Interviewer: How does a binder grip a surface where exposed hydrophobic side chains sit among acidic and basic ones? That is the problem posed by this carrier domain-containing protein from Actinomycetes.

The target: MPDRASLTAFVTDSLAEFGAEPGLITPDATFEDLEIDSLDLVELGQAVKRRYGIQVRPKDMDGVKTVGEALDVICRTAGI

The starting minibinder, 67 residues long: SNFEEAMNFFKTKLGEKLKEPLTDEDLDLIEEAKKFSEELPEEERIEFRKELSAIVDKIIAKEKANQ

A model of the two together, with the target as the first chain:
């Protein structure tokens, strides 16, 4: 099970791989501004599941607008 | 065209899910659609991603409403 720092690094790397500008990936950054769409967010949840076994379903991410909010959801799901 | 055929295929498959929760197979299909979109010219890629994102958002909203 990761700590928040490890999870943050993995999520940041994943978003960059999906096309987000690495220098803009901060907790306050919105997915809209990073040009990350719903297809990318589904893939992010699946990447987290594959890497850590944390089951993040698309509905768990509904209403999530920022990178920090996504990290909060994933951490809450994992109990970390 | 490949674009129109692919768009119709993914929209049809995901449209069938508007009444049911997304399964692991559906999530795999969404990942396949995303990967396919990366091979499209920019204008087609923007349209493809916009259309499929709208469908996915609608399915998620419906799932949340049924909780």
């Amino acid at each position: 099970m990761p700590d928040r720092a490890s999870l943050t690094a993995f999520v940041t790397d994943s978003l960059a791989e999906f096309g987000a500008e690495p220098g803009l990936i901060t907790p306050d950054a919105t997915f809209e501004d990073l040009e990350i769409d719903s297809l990318d967010l589904v893939e992010l949840g699946q990447a987290v599941k594959r890497r850590y076994g944390i089951q993040v379903r698309p509905k768990d991410m509904d209403g999530v607008k920022t990178v920090g909010e996504a990290l909060d959801v994933i951490c809450r799901t994992a109990g970390i | 065209s490949n674009f129109e055929e692919a768009m119709n295929f993914f929209k049809t498959k995901l449209g069938e899910k508007l009444k049911e929760p997304l399964t692991d197979e559906d999530l795999d299909l969404i990942e396949e659609a995303k990967k396919f979109s990366e091979e499209l010219p920019e204008e087609e890629r923007i349209e493809f991603r916009k259309e499929l994102s709208a469908i996915v958002d609608k399915i998620i909203a419906k799932e949340k409403a049924n909780q």

Designer: It has to cover the nonpolar parts while leaving nearby charges with either water or a partner. All the structures and binding effects we discuss are computed predictions, not laboratory measurements.

Interviewer: The starting binder is our working design, and I need something at least as good. Does L27N+I30T+K34W+Q67D clear that bar?

Designer: Binder Leu27 touches target Gln46 and Pro58, Ile30 covers target Leu39 and Val42, Lys34 pairs with target Asp40 and Glu43, and Gln67 meets target Lys59. The variant is predicted to fall far short. No reliable pose emerges, perhaps because nonpolar packing and charge pairing are disrupted together.

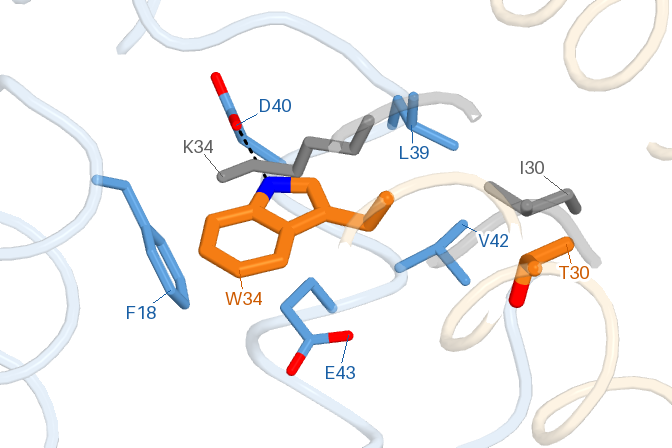
K34W and I30T near target Leu39, Asp40, Val42 and Glu43, with old side chains gray, new ones orange and target residues blue. Each close-up shows one of several predicted models, with close polar atoms joined by dashes; the description keeps to bonds found in a majority of the models.

Interviewer: Val56, on the binder's third helix, only grazes target Ser38, Leu39 and Val42. Is V56I worth pursuing?

Designer: Yes, it is predicted to bind better, and it joins the working design. Ile56 rests against target Ser38 and Leu39. The extra carbon probably fills loose space, although binder Lys34 loses its salt bridge to target Glu43.

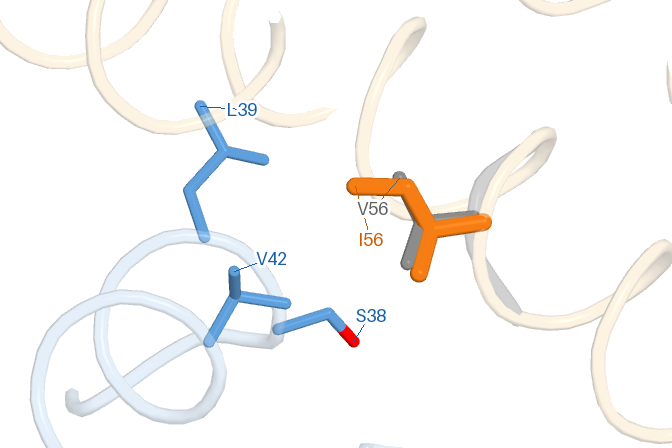
V56I beside target Ser38, Leu39 and Val42.

Interviewer: Were the binder to carry I30W, enlarging the second-helix residue over target Leu39 and Val42, how would it fare?

Designer: Likely far worse. Tryptophan reaches the same residues, but binder Leu27 comes off target Val42, suggesting that the bulky ring disturbs neighboring packing.

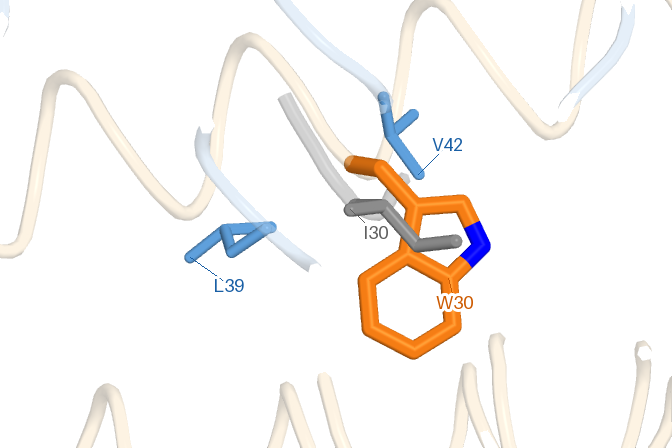
I30W beside target Leu39 and Val42.

Interviewer: Binder Lys34 lies against target Leu39 and Glu43 and pairs with Asp40. Quick check on K34L: gain, loss, or wash?

Designer: A large predicted loss. Leucine still touches target Leu39 and Glu43 but cannot form a salt bridge, and binder Ile30 slips off Leu39. This acidic patch seems to need the positive charge.

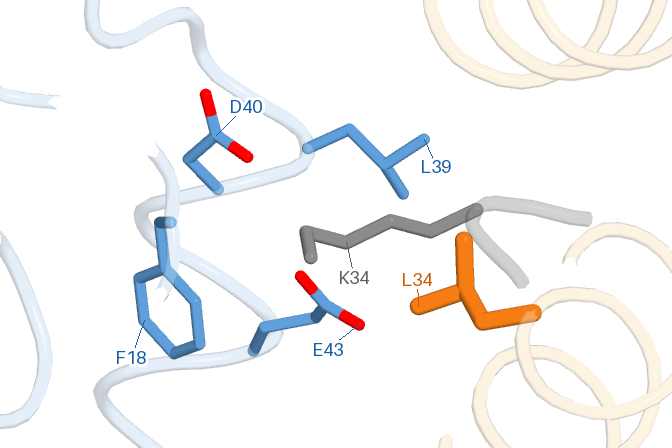
K34L among target Phe18, Leu39, Asp40 and Glu43.

Interviewer: K34H replaces that same partner of target Asp40 with a polar ring. Does it at least match the working design?

Designer: No, it falls far short in the prediction. His34 hydrogen-bonds to target Asp40 and touches Leu39 and Glu43, but packing loosens elsewhere. Shorter and mostly neutral, histidine is probably a poor substitute for lysine's reach and charge.

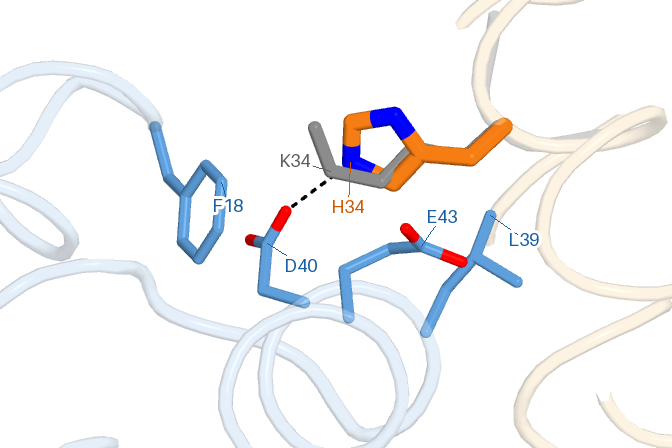
K34H among target Phe18, Leu39, Asp40 and Glu43.

Interviewer: Is D28N+E31L+R49K+I60L worth pursuing?

Designer: Binder Asp28 has no lasting contact, Glu31 pairs with target Arg50, Arg49 bridges target Asp37 and Asp40, and Ile60 sits on target Pro58, Lys59 and Asp62. Predicted binding is much worse, so no. Leu31 gives up its salt bridge, Lys49 loses target Asp37, and Leu60 keeps only target Pro58. Any of these could contribute.

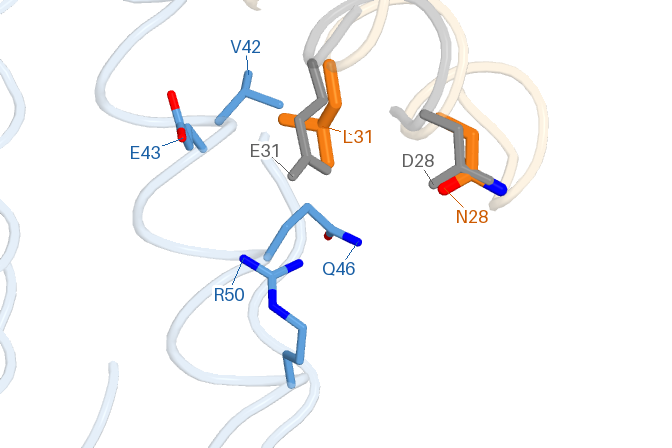
E31L and D28N with target Val42, Glu43, Gln46 and Arg50.

Interviewer: How would E20K+I55L+I60V fare? Of those binder residues, only Ile60 steadily touches the target, at Pro58, Lys59 and Asp62.

Designer: Likely better, and all three mutations enter the working design. Val60 keeps those contacts, Lys20 and Leu55 stay off the interface, and binder Lys34 regains its salt bridge to target Glu43. Valine may fit more comfortably, but this round cannot assign the credit.

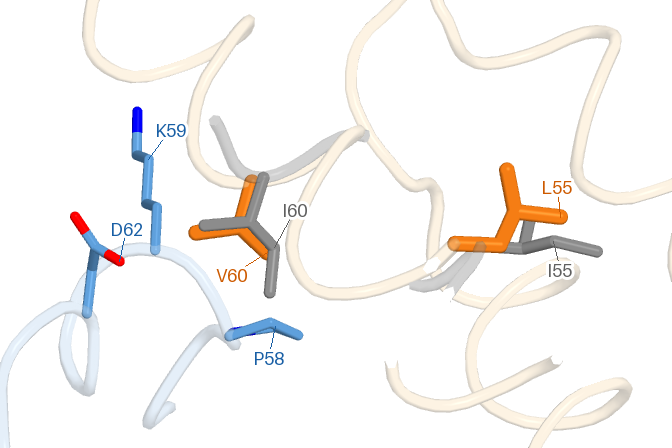
I60V and I55L with target Pro58, Lys59 and Asp62.

Interviewer: E31D+E42K+R49K+V60I: gain, loss, or wash?

Designer: Binder Glu31 pairs with target Arg50, Arg49 with target Asp37 and Asp40, and Val60 covers the target's Pro58 patch, while Glu42 has no steady partner. The prediction is a loss. The replacements preserve those interactions, and Asp31 adds hydrogen bonds to target Glu43 and Gln46. The cost may lie elsewhere, as binder Lys34 loses its bridge to target Glu43 and binder Leu27 and Ile56 lose some packing.

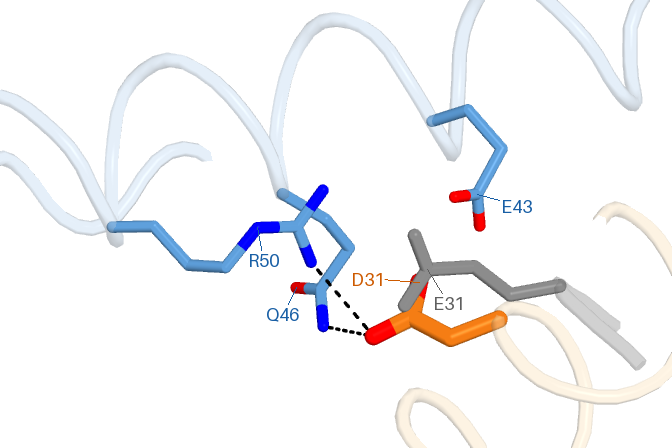
E31D beside target Glu43, Gln46 and Arg50.

Interviewer: Binder Arg49 leans on target Leu39 while bridging Asp37 and Asp40. Does R49Y clear the working design's bar?

Designer: No, it is predicted to miss by a wide margin, with no dependable pose. A neutral aromatic ring presumably cannot replace a cation between two carboxylates.

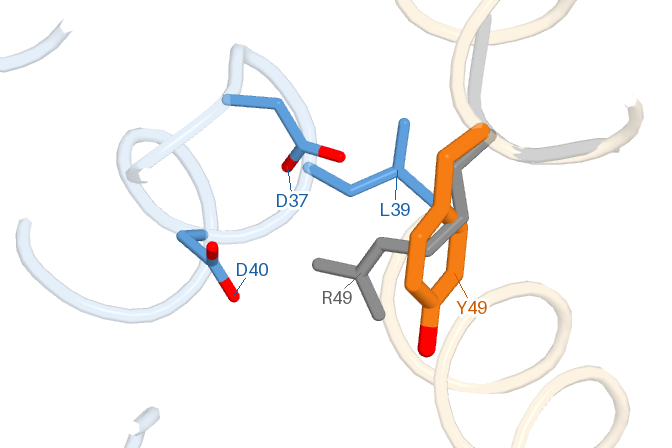
R49Y laid onto the earlier design's pose, near target Asp37, Leu39 and Asp40.

Interviewer: Glu39, on the binder's second helix, makes no persistent target contact. Is E39T worth pursuing?

Designer: Not for binding, which is predicted to stay about the same. Threonine doesn't engage the target either, so the working design keeps Glu39.

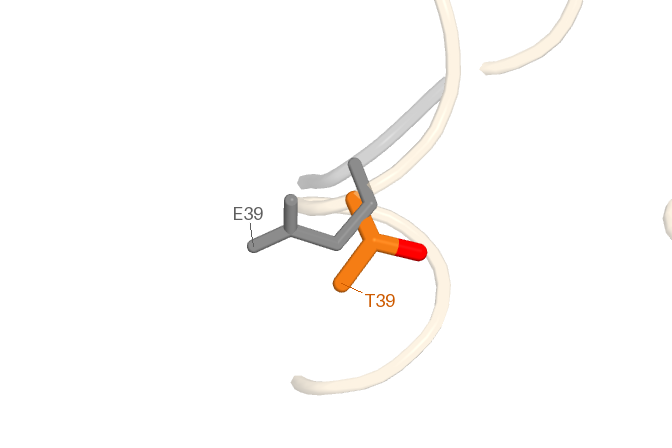
E39T, with no target residue close enough to draw.

Interviewer: Were the binder to carry D24E+L27F+R49K+V60Y, how would it compare?

Designer: Binder Asp24 pairs with target Lys49, Leu27 spans target Val42, Gln46 and Pro58, Arg49 holds the target's aspartates, and Val60 covers its Pro58 patch. The variant is likely far worse. Glu24 and the new lysine keep the salt bridges, but Phe27 and Tyr60 each touch only target Pro58. The rings may be too large to settle in.

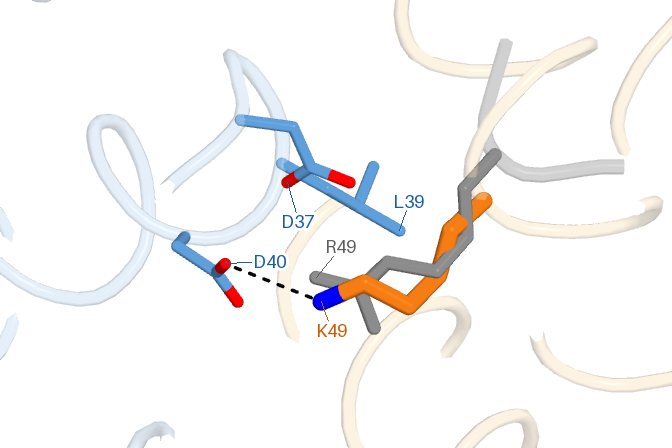
R49K beside target Asp37, Leu39 and Asp40.

Interviewer: Binder Asp57 hydrogen-bonds to target Ser38, Lys64 meets target Lys59 and Asp62, and Gln67 brushes that same Lys59. Is D57Y+K64N+Q67D a gain, loss, or wash?

Designer: A large computed loss. The binder shifts, putting Tyr57 on target Pro58 while Asn64 and Asp67 hydrogen-bond to target Gln55. These contacts apparently don't repay those lost, including binder Asp24's salt bridge to target Lys49.

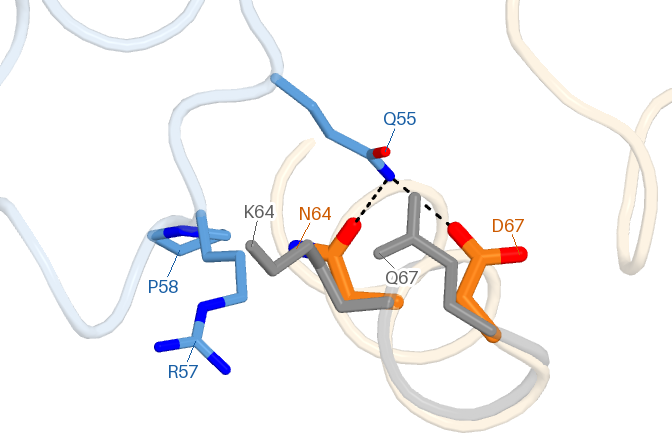
K64N and Q67D near target Gln55, Arg57 and Pro58, with the old binder laid onto the new pose.

Interviewer: Is D24N+K34I+D57E+K64R at least as good as the working design?

Designer: In order, the original residues engage the target at Lys49, at Asp40 and Glu43, at Ser38, and at Lys59 and Asp62. The variant is expected to fall well short. Arg64 pairs with target Asp62 and Asn24 hydrogen-bonds to target Arg57, but Glu57 has no steady partner and Ile34 forms no salt bridge. Losing binder Lys34 is a plausible cause, given the earlier single mutations.

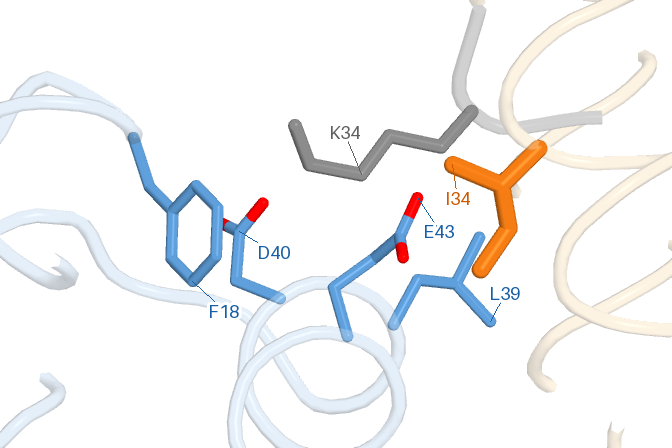
K34I among target Phe18, Leu39, Asp40 and Glu43.

Interviewer: Is V60Y worth pursuing alone, where valine touches target Pro58, Lys59 and Asp62?

Designer: No, modelled binding is far worse. Tyrosine retains only target Pro58, which suggests this patch suits a compact side chain.

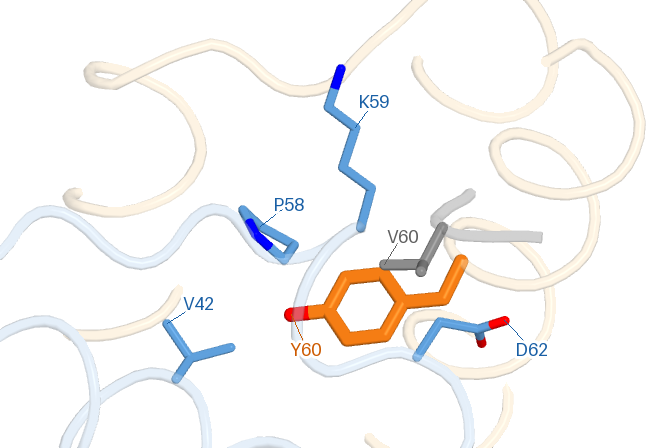
V60Y with target Val42, Pro58, Lys59 and Asp62.

Interviewer: Binder Glu31 touches target Gln46 and pairs with Arg50, but sits near the target's like-charged Glu43. How would E31I fare?

Designer: Likely on par, so the working design stays. Ile31 lies against target Glu43 and Gln46. Relief from repulsion may roughly offset the lost salt bridge.

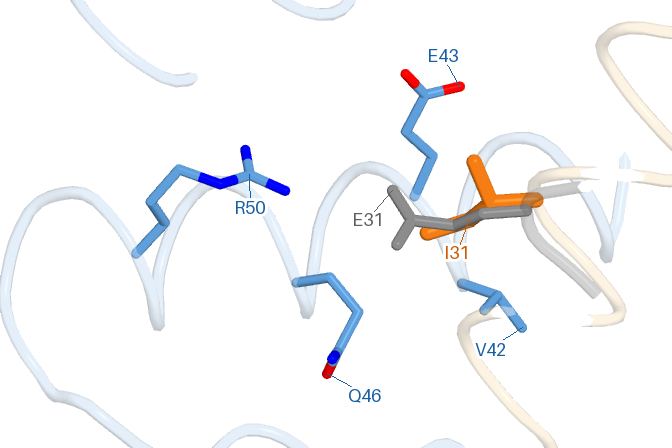
E31I with target Val42, Glu43, Gln46 and Arg50.

Interviewer: Quick check on R49Y+S53F+V60R+K64R: gain, loss, or wash?

Designer: Binder Arg49 bridges target Asp37 and Asp40, Ser53 hydrogen-bonds to the backbone of target Ser38, and Val60 and Lys64 both meet target Lys59 and Asp62. It is a heavy predicted loss, and the pose is too uncertain to read contacts from. R49Y did similar harm alone and could be enough to explain it.

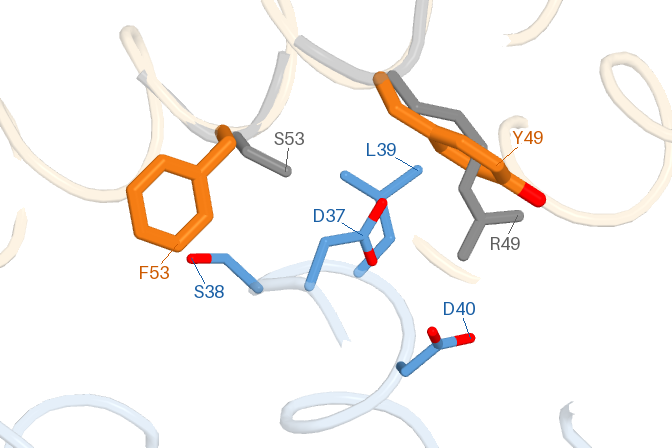
R49Y and S53F laid onto the earlier design's pose, near target Asp37, Ser38, Leu39 and Asp40.

Interviewer: Does D24T+I56L+K64Y clear the bar?

Designer: Binder Asp24 pairs with target Lys49, Ile56 covers target Ser38 and Leu39, and Lys64 meets target Lys59 and Asp62. The prediction puts this variant far below it. The binder moves, bringing Thr24 to target Arg50, Leu56 to target Val42, and Tyr64 to target Gln55, Val56 and Arg57. Binder Leu22 and Leu27 both leave target Pro58, which probably contributes.

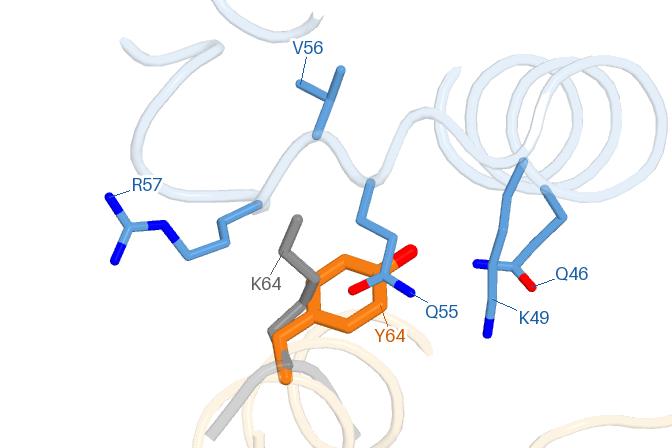
K64Y near target Gln55, Val56 and Arg57, with the old binder laid onto the new pose.

Interviewer: Is K19N+P21G+E31I+K58E worth pursuing? Among those binder residues, only Glu31 has steady target partners, Gln46 and Arg50.

Designer: Yes, it is predicted to bind better and becomes the working design. Ile31 rests on target Glu43 and Gln46, while Asn19, Gly21 and Glu58 make no lasting contact. E31I alone changed little, and the contacts don't explain the gain.

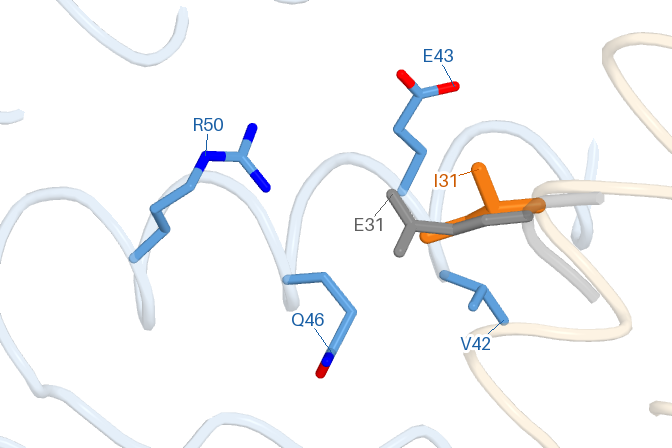
E31I beside target Val42, Glu43, Gln46 and Arg50.

Interviewer: How would L22F+F36N+V60I fare? Leu22, in a binder loop, touches target Pro58, Val60 covers the same patch, and binder Phe36 has no steady target contact.

Designer: Likely worse. Phe22 and Ile60 keep the same partners and Asn36 gains none, but binder Lys34 loses packing against target Glu43, as Ile56 does against target Ser38. Added bulk may unsettle the fit, though no mutation is isolated here.

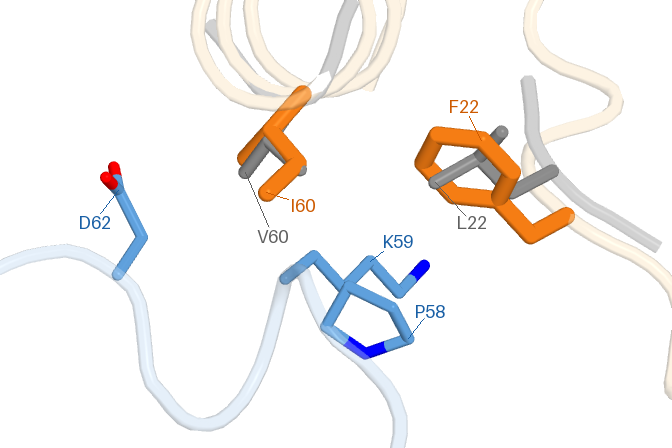
V60I and L22F with target Pro58, Lys59 and Asp62.

Interviewer: Which design comes out best overall?

Designer: The one carrying K19N+E20K+P21G+E31I+I55L+V56I+K58E+I60V. It is predicted to bind far better than the start, with a confidently modelled interface.

Its sequence: SNFEEAMNFFKTKLGEKLNKGLTDEDLDLIIEAKKFSEELPEEERIEFRKELSALIDEIVAKEKANQ

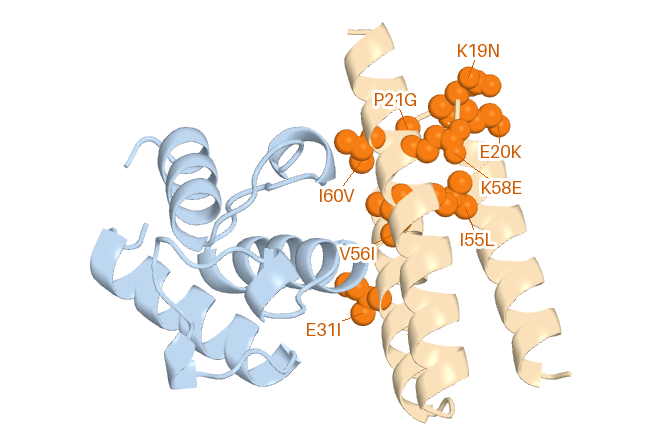
The final complex, with the target pale blue, the binder pale orange and side chains that differ from the start as orange spheres.

Interviewer: So what does this target want from a binder?

Designer: The predictions favor long, positively charged side chains facing its acidic patch: binder Lys34 for target Asp40 and Glu43, and binder Arg49 for target Asp37 and Asp40. Beside them, they favor aliphatic packing. Binder Leu27, Ile30, Leu52 and Ile56 cover the area around target Leu39 and Val42, while binder Leu22, Leu27 and a compact Val60 gather on target Pro58.

Polar contacts complete the modelled interface, with binder Asp24 meeting target Lys49 and Arg57, Asp57 meeting target Ser38, Glu63 meeting target Lys59, and Lys64 meeting target Asp62, although their separate contributions are untested. Binder position 31 accepts either glutamate or isoleucine.

The predictions argue against removing the charge at binder positions 34 or 49, and against large aromatic rings at 30 or 60. Where packing is loose, as at position 56, they favor a small increase in size.